Interviewer: Which surface of the target does this antibody Fv cover?

Designer: A mostly helical patch on 4a-hydroxytetrahydrobiopterin dehydratase from Bacillales. It spans the C-terminal helix and a neighbouring helix, where leucines and aromatic rings lie among charged side chains. Every structure and binding effect we discuss is a computed prediction, with nothing measured.

Interviewer: The target sequence is: MEDVKVQAEKMDGWSVENEVVIRKFKFVKYLDGISFAEKIGTYAESVQHHPFISIDYTTVTVSWTTHSKNALTEKDIAAAKACNNLYRLFN

The starting antibody is: VH: QVQLVQSGAEVKKPGASVKVSCKAFGYSFLFHRMHWVRQAPGQGLEWVGWIVPYFGRTNYAQKFQGRVTMTRDTSISTAYMELSRLRSDDTAVYYCARGGEYNPAIDIWGQGTMVTVSS VL: DIQMTQSPSSVSASVGDRVTIACRASESIDDSLNWYQQRPGKAPQLLIYAADTLQSGVPSRFSGSGSGTDFTLTINSLQPEDFATYYCQQDDKAPLTFGGGTKLEIK

Structure prediction before any mutation:
């Protein structure tokens, strides 16, 4: 199993900053960004691991970290991949 | 509970077109890719393409580009695949199949629709 | 296009045996590899996704491993219902592509 930081660096569109992975998602329609954020929330509840989500018009910024560890964990990697997979449905 | 139900078997002549339907039950139709995959008798699985029902956006395997059209009617949760200029090697079972939202894997398959192309 | 090569094309085995099926991708697909089982006359069913994650409802005697280009499906203690054809399939990039299948036959 690869080191979590190495996995984080491979993920399309995500940047790694201070044990946090961050990605901005762009949308054509404002309400598509809202729908995306809602579906990310549904994922988060199902796995009991929650992101920071910021919505600025048609840009949705999502960041993941594992607060209990003050670090990135496999949960953050899985969540970031889930976001990427979901976003492909919006493009 | 989650289920995909396809239209019945079709017999066609070379040069004709066929349109297969796939009605979805028990889940939110709009944000799951609908794949079409075919299997000629005694052969393996071949991906034809997908449609994203919300946007109507499609992606086709190069082999079918120009002959296949995938559409949907979101009001009845139904996807369609139309294949034109049929030839005998298009004889196959055609499956619709659902992809996941958070994991793209195909997790639910329709029962299949046999399309036979013969003179 | 990403080519998926399965081996062997067929295997004969007995109930209770362990069987291993290999799948190789022509380029790295990370863990974007799925395994399907198809019983005669039936639609395929998802067994494993993301290389090693067991689909809900699939018996624990099925397991998957690998990443990058080389992947393995393992079936422990074969049961009569496991005699079927198995396909690997990548979902890293369109066009989605399947391996040629492995027919598992009773010995």
């Amino acid at each position: 199993m690869e080191d979590v930081k190495v996995q984080a660096e491979k993920m399309d569109g995500w940047s790694v900053e201070n044990e946090v992975v961050i990605r901005k998602f762009k949308f054509v329609k404002y309400l598509d960004g809202i729908s995306f954020a809602e579906k990310i929330g549904t994922y988060a509840e199902s796995v009991q691991h929650h992101p920071f989500i910021s919505i600025d018009y048609t840009t949705v910024t999502v960041s993941w970290t594992t607060h209990s560890k003050n670090a990135l964990t496999e949960k953050d990697i899985a969540a970031a991949k889930a976001c990427n997979n979901l976003y492909r449905l919006f493009n | 509970q989650v289920q995909l139900v396809q239209s019945g078997a079709e017999v066609k002549k070379p040069g004709a077109s066929v349109k297969v339907s796939c009605k979805a039950f028990g889940y939110s139709f709009l944000f799951h890719r609908m794949h079409w995959v075919r299997q000629a008798p005694g052969q393996g699985l071949e991906w034809v393409g997908w449609i994203v029902p919300y946007f109507g956006r499609t992606n086709y395997a190069q082999k079918f580009q120009g002959r296949v059209t995938m559409t949907r009617d979101t009001s009845i949760s139904t996807a369609y695949m139309e294949l034109s200029r049929l030839r005998s090697d298009d004889t196959a079972v055609y499956y619709c199949a659902r992809g996941g939202e958070y994991n793209p894997a195909i997790d639910i398959w329709g029962q299949g629709t046999m399309v036979t192309v013969s003179s | 296009d990403i080519q998926m090569t399965q081996s062997p094309s067929s295997v004969s085995a007995s109930v209770g045996d362990r069987v291993t099926i290999a799948c190789r991708a022509s380029e790295s697909i990370d863990d974007s590899l799925n395994w399907y089982q198809q019983r005669p006359g039936k639609a395929p069913q998802l067994l494993i996704y993301a290389a090693d994650t067991l689909q809900s409802g699939v018996p624990s005697r099925f397991s998957g491993s690998g990443s990058g280009t080389d992947f393995t499906l393992t079936i422990n203690s074969l049961q009569p219902e496991d005699f079927a054809t198995y396909y690997c399939q990548q979902d890293d990039k369109a066009p989605l592509t399947f391996g040629g299948g492995t027919k598992l036959e009773i010995k």

How does it sit on that patch?

Designer: Numbering runs sequentially along each chain, and antibody residues carry a VH or VL label. VH makes most of the contacts, gathering its three CDR loops around target L89. VL D31 adds a salt bridge to target K81.

Interviewer: The first trial is VH R57Y, in CDR-H2. The arginine hydrogen-bonds to the backbone of target R88 and N91 and rests against N91. How does the substitution rate?

Designer: Very harmful, by prediction. The variant has no reliable pose. Tyrosine probably cannot reproduce arginine's flexible reach and hydrogen-bond donors at the end of the helix.

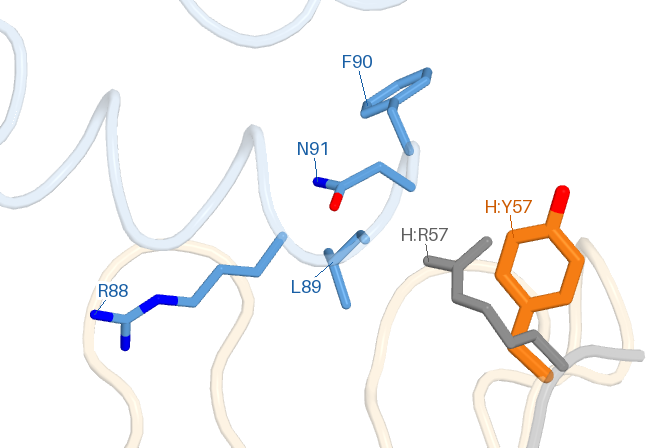
VH R57Y beside target R88, L89, F90 and N91, with the old side chain gray, the new one orange and target residues blue. The close-ups each come from a single predicted structure, whose polar contacts are dashed; the description keeps to bonds found in a majority of the models.

Interviewer: Next come VH E101W and N103T, in CDR-H3. The glutamate forms a salt bridge with target K39, shares a backbone hydrogen bond with L86 and touches L89. The asparagine grazes target N85. Does binding rise?

Designer: No, predicted binding falls sharply, and the pose is uncertain. Trading a salt bridge for a bulky ring is a plausible cause, but the two substitutions can't be separated.

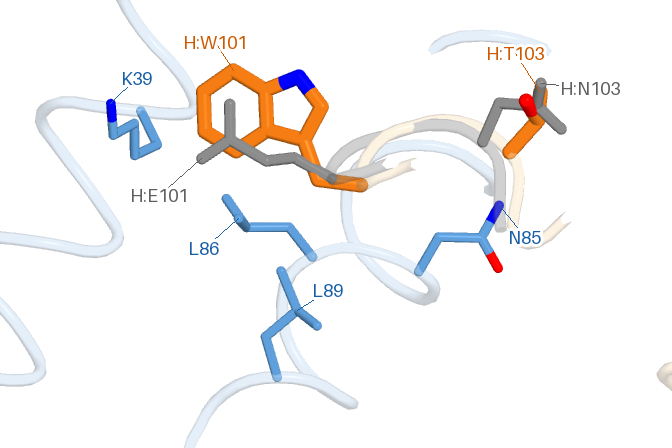
VH E101W and N103T with target K39, N85, L86 and L89.

Interviewer: What happens with VH R33E, in CDR-H1, where the arginine lies against target L89?

Designer: Predicted binding improves greatly, and this becomes the current lead. The glutamate keeps that contact, packs against target R88 and forms a salt bridge with it. The backbones of VH G100 and E101 also gain hydrogen bonds to that arginine. Some contacts go, including the VL D31 salt bridge, but replacing a positive charge near target R88 with a negative one apparently outweighs them.

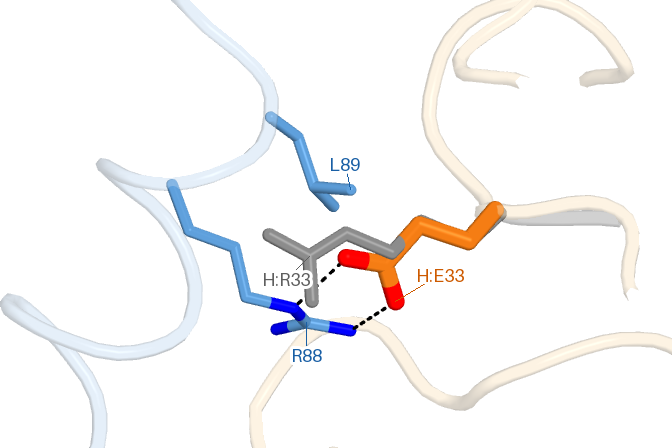
VH R33E with target R88 and L89.

Interviewer: On that lead, how would you rate VH R57I with P104A? The arginine bonds to the backbone of target R88 and N91, while the CDR-H3 proline brushes target N85 and R88.

Designer: Strongly harmful in the prediction, with no dependable pose. Isoleucine's side chain cannot donate hydrogen bonds, which may explain it, though the alanine could contribute.

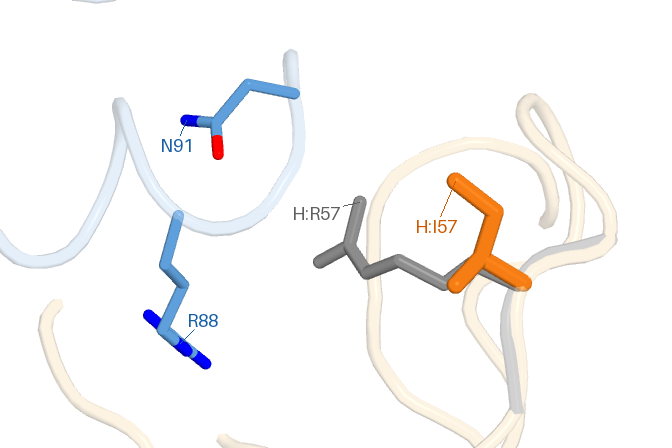
VH R57I laid onto the earlier design's pose, with target R88 and N91.

Interviewer: Take VH P104K alone, replacing that light touch on target N85 and R88. Does binding rise?

Designer: No, it is predicted to stay flat, so the current lead keeps its proline. The lysine lies against target R88. Perhaps the extra packing and the nearness of like charges offset each other.

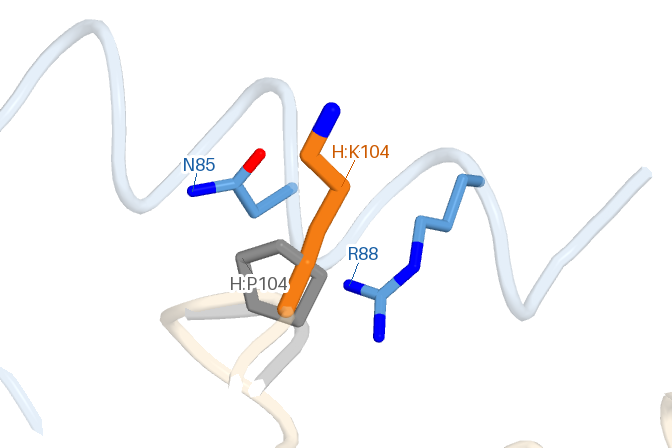
VH P104K with target N85 and R88.

Interviewer: What if we go with VH F31S? This CDR-H1 ring packs against target K39, L89 and F90.

Designer: Modelled binding gets weaker. Serine hydrogen-bonds to target K39, and the backbone bonds from VH G100 and E101 shift from target R88 to N85. A small polar group probably cannot make up for a ring covering that nonpolar patch.

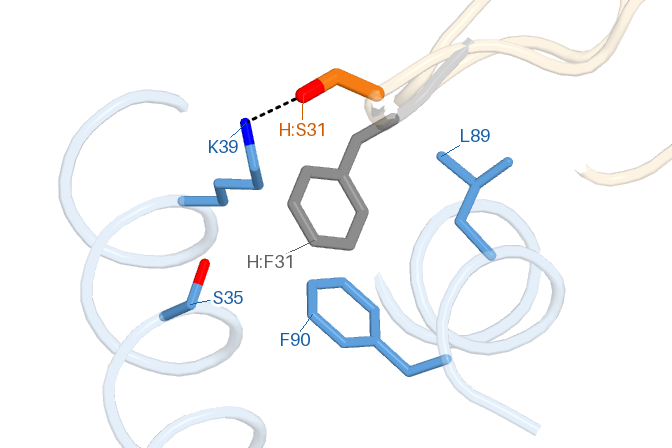
VH F31S with target S35, K39, L89 and F90.

Interviewer: How does VH Y54K rate? The CDR-H2 tyrosine touches target D32 and hydrogen-bonds to it.

Designer: Neutral, most likely, going by the prediction, and it isn't kept. Lysine makes a salt bridge with target D32, while VH F31 and E33 each lose some packing. One polar partner for the aspartate seems about as good as the other.

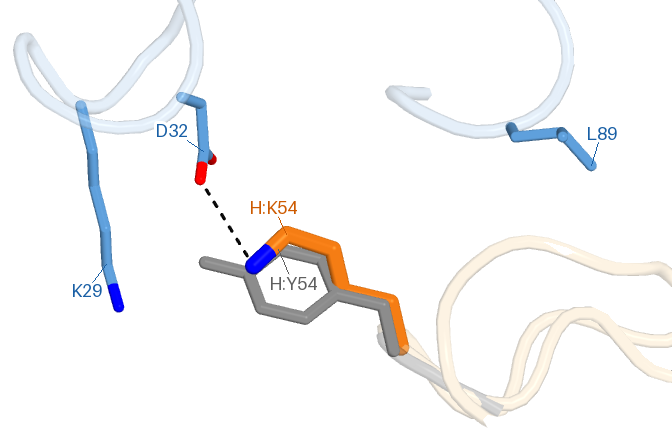
VH Y54K with target K29, D32 and L89.

Interviewer: VH S28, in CDR-H1, has no steady contact with the target. Does binding rise after VH S28W?

Designer: No, the prediction is a steep fall. Tryptophan reaches target K39, but VH F31 loses its contact with target L89. The large ring may disturb how the loop sits.

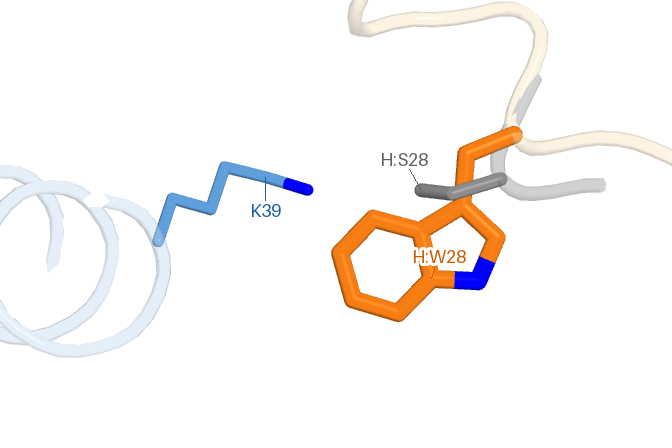
VH S28W with target K39.

Interviewer: What happens with VH N103R? In the current lead, the asparagine only skims target N85 and R88.

Designer: Binding is expected to get much weaker. Arginine merely grazes target N85, VH E101 loses its backbone bond to target R88, and VH F31 slips off target L89. Its bulk or charge may unsettle CDR-H3 while adding nothing in return.

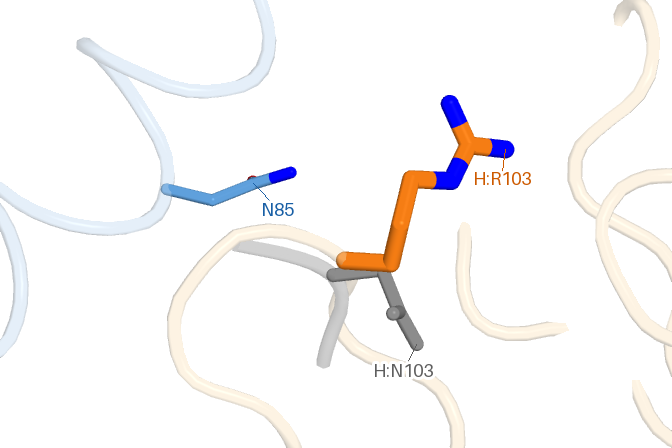
VH N103R with target N85.

Interviewer: Rate VH H32D together with G100F. The CDR-H1 histidine lightly touches target L89, and the CDR-H3 glycine's backbone bonds to target R88.

Designer: Very harmful, the prediction suggests, and no trustworthy pose emerges. There may be no room for a ring in place of glycine, or the aspartate may sit poorly near a leucine. Either substitution could be responsible.

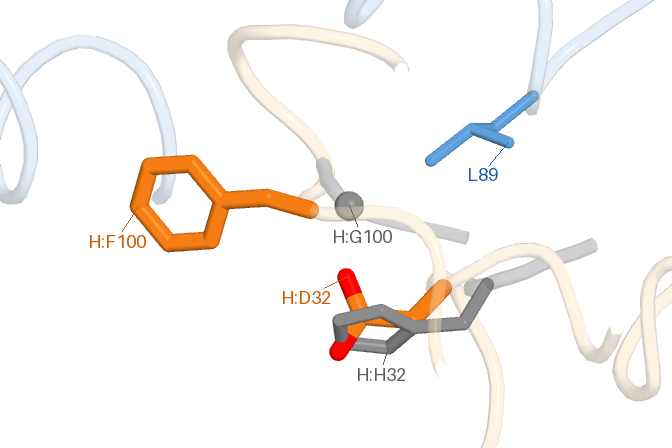
VH G100F and H32D with target L89.

Interviewer: Does binding rise with VH P104D, at the proline that brushes target N85 and R88?

Designer: No, computed binding drops a long way. The aspartate does form a salt bridge with target R88, but VH E33 loses its packing against target R88 and L89, and VH F31 also leaves that leucine. A second acid may compete for an arginine that already has a partner, so the new bridge could cost more than it brings.

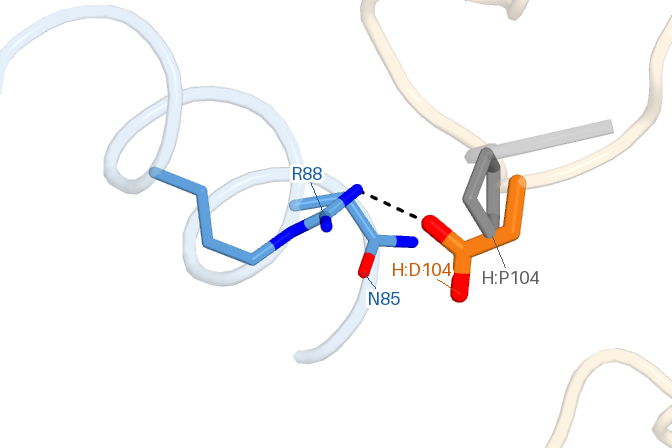
VH P104D with target N85 and R88.

Interviewer: What happens if we combine VH F31L and R57D? The ring covers target K39, L89 and F90, and the arginine bonds to the backbone of target R88 and N91.

Designer: Predicted binding gets far weaker, with a pose too uncertain to read. Aspartate cannot replace arginine's hydrogen-bond donors, and leucine offers less surface than phenylalanine. Both might matter.

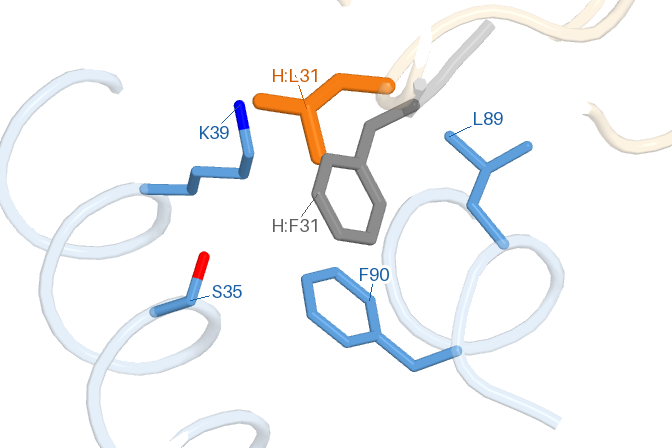
VH F31L laid onto the earlier design's pose, with target S35, K39, L89 and F90.

Interviewer: And how does VH R57F rate on its own, at those same backbone contacts?

Designer: It is predicted to be severely harmful, again without a settled pose. Both aromatic replacements fare poorly as single substitutions, which suggests this position needs arginine's hydrogen bonding or charge more than bulk.

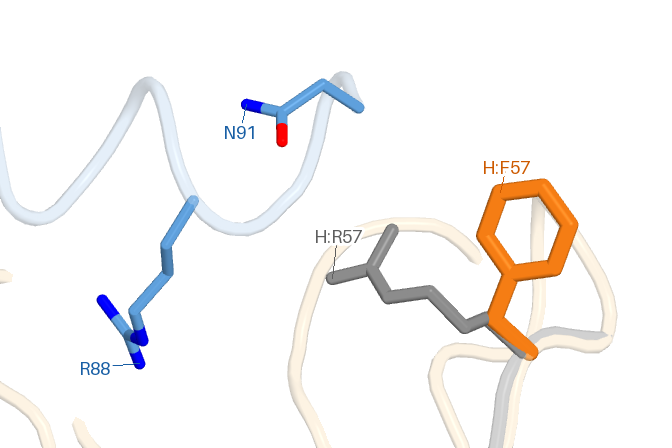
VH R57F laid onto the earlier design's pose, with target R88 and N91.

Interviewer: Now VH S28R with Y54V. The serine has no stable contact, and the tyrosine packs and hydrogen-bonds with target D32. Does binding rise?

Designer: No, it falls heavily in the prediction. The arginine forms a salt bridge with target E38 but comes close to the positive K39. Valine loses the bond to target D32 and only grazes L89, while neighbouring contacts rearrange. Charge repulsion and the lost hydrogen bond are both candidate causes.

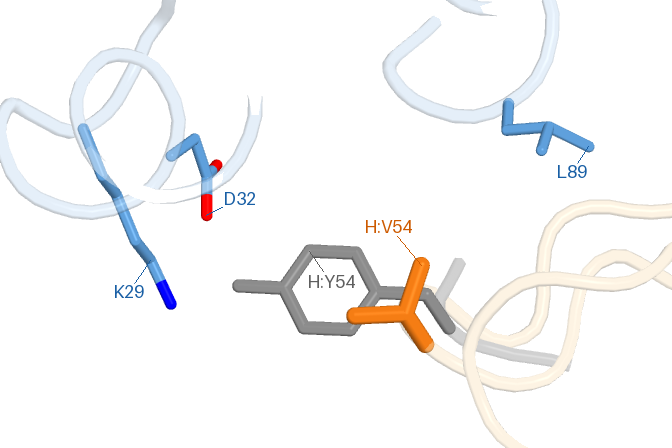
VH Y54V with target K29, D32 and L89.

Interviewer: What happens with VH F55K and P104K together? The CDR-H2 phenylalanine rests on target F90 and N91, and the proline skims target N85 and R88.

Designer: Predicted binding improves, and both substitutions enter the current lead. VH K55 lies against target N91, and VH K104 against target R88. VH Y54 gains packing with target F90, and VH R57 with target N91. Meanwhile VH E33 keeps only its salt bridge, and VH G100 loses its backbone bond. Since VH P104K alone is neutral, the gain probably depends on VH F55K, by itself or in combination. Removing the ring may let its neighbours settle closer.

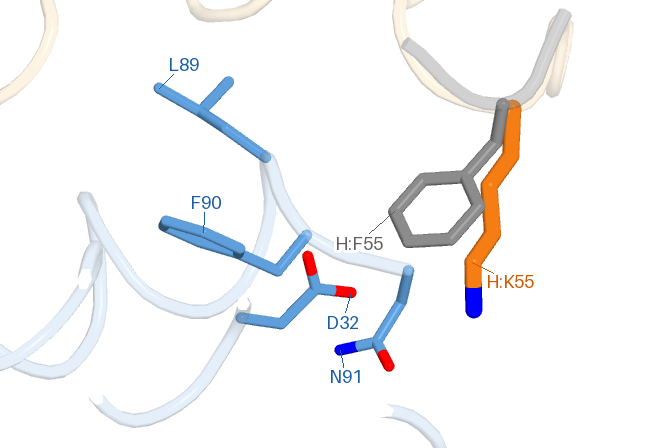
VH F55K with target D32, L89, F90 and N91.

Interviewer: How do VH V52I and K55R rate? In CDR-H2, the valine contacts target L89 and the lysine contacts target N91.

Designer: Neutral, as predicted, so the current lead stands. Isoleucine and arginine keep those respective contacts, presumably because each preserves the chemistry of the residue it replaces.

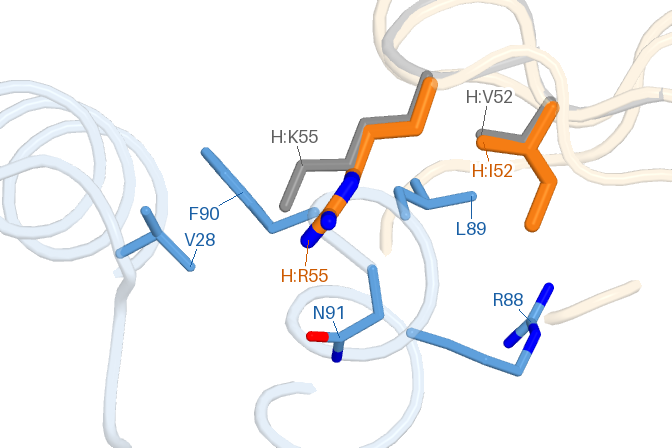
VH K55R and V52I with target V28, R88, L89, F90 and N91.

Interviewer: Which design is best overall?

Designer: The one carrying VH R33E, F55K and P104K, with VL unchanged. It is predicted to bind far better than the start, and its interface is modelled with confidence.

Its sequence is: VH: QVQLVQSGAEVKKPGASVKVSCKAFGYSFLFHEMHWVRQAPGQGLEWVGWIVPYKGRTNYAQKFQGRVTMTRDTSISTAYMELSRLRSDDTAVYYCARGGEYNKAIDIWGQGTMVTVSS VL: DIQMTQSPSSVSASVGDRVTIACRASESIDDSLNWYQQRPGKAPQLLIYAADTLQSGVPSRFSGSGSGTDFTLTINSLQPEDFATYYCQQDDKAPLTFGGGTKLEIK

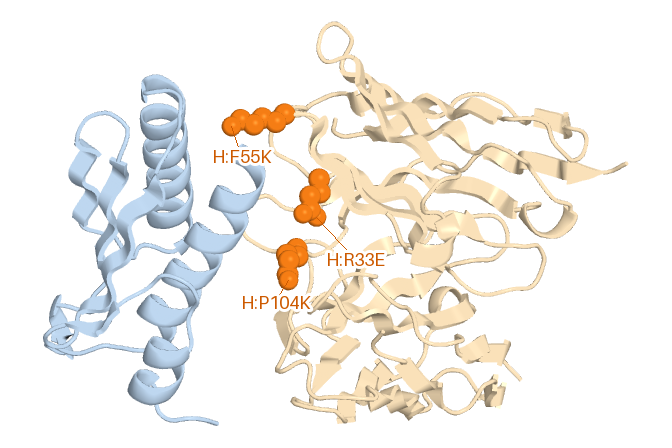
The whole final complex, with the target pale blue, the antibody pale orange and the side chains that differ from the start as orange spheres.

Interviewer: So what does this target want from a binder?

Designer: The predictions favor nonpolar cover over target L89 and F90, surrounded by well-placed polar partners. That means a ring at VH 31 and an aliphatic side chain at VH 52. Glutamate at VH 33 pairs with target R88 and gives the clearest gain, while arginine at VH 57 holds the target's C-terminal backbone. VH 54 takes a partner for target D32, either tyrosine or lysine. VH 55 suits a long basic side chain, at least alongside lysine at VH 104.

In CDR-H3, VH E101 pairs with target K39, and VH Y102 lies across target K39, Y43, A82 and L86. Both look central in the modelled structure, though no trial isolates either.

The predictions disfavor replacing VH R57, shrinking VH F31 to serine, or introducing tryptophan at VH 28, arginine at VH 103 or aspartate at VH 104. They favor judging any new contact, even a salt bridge, by what happens to the existing contacts around target R88 and L89.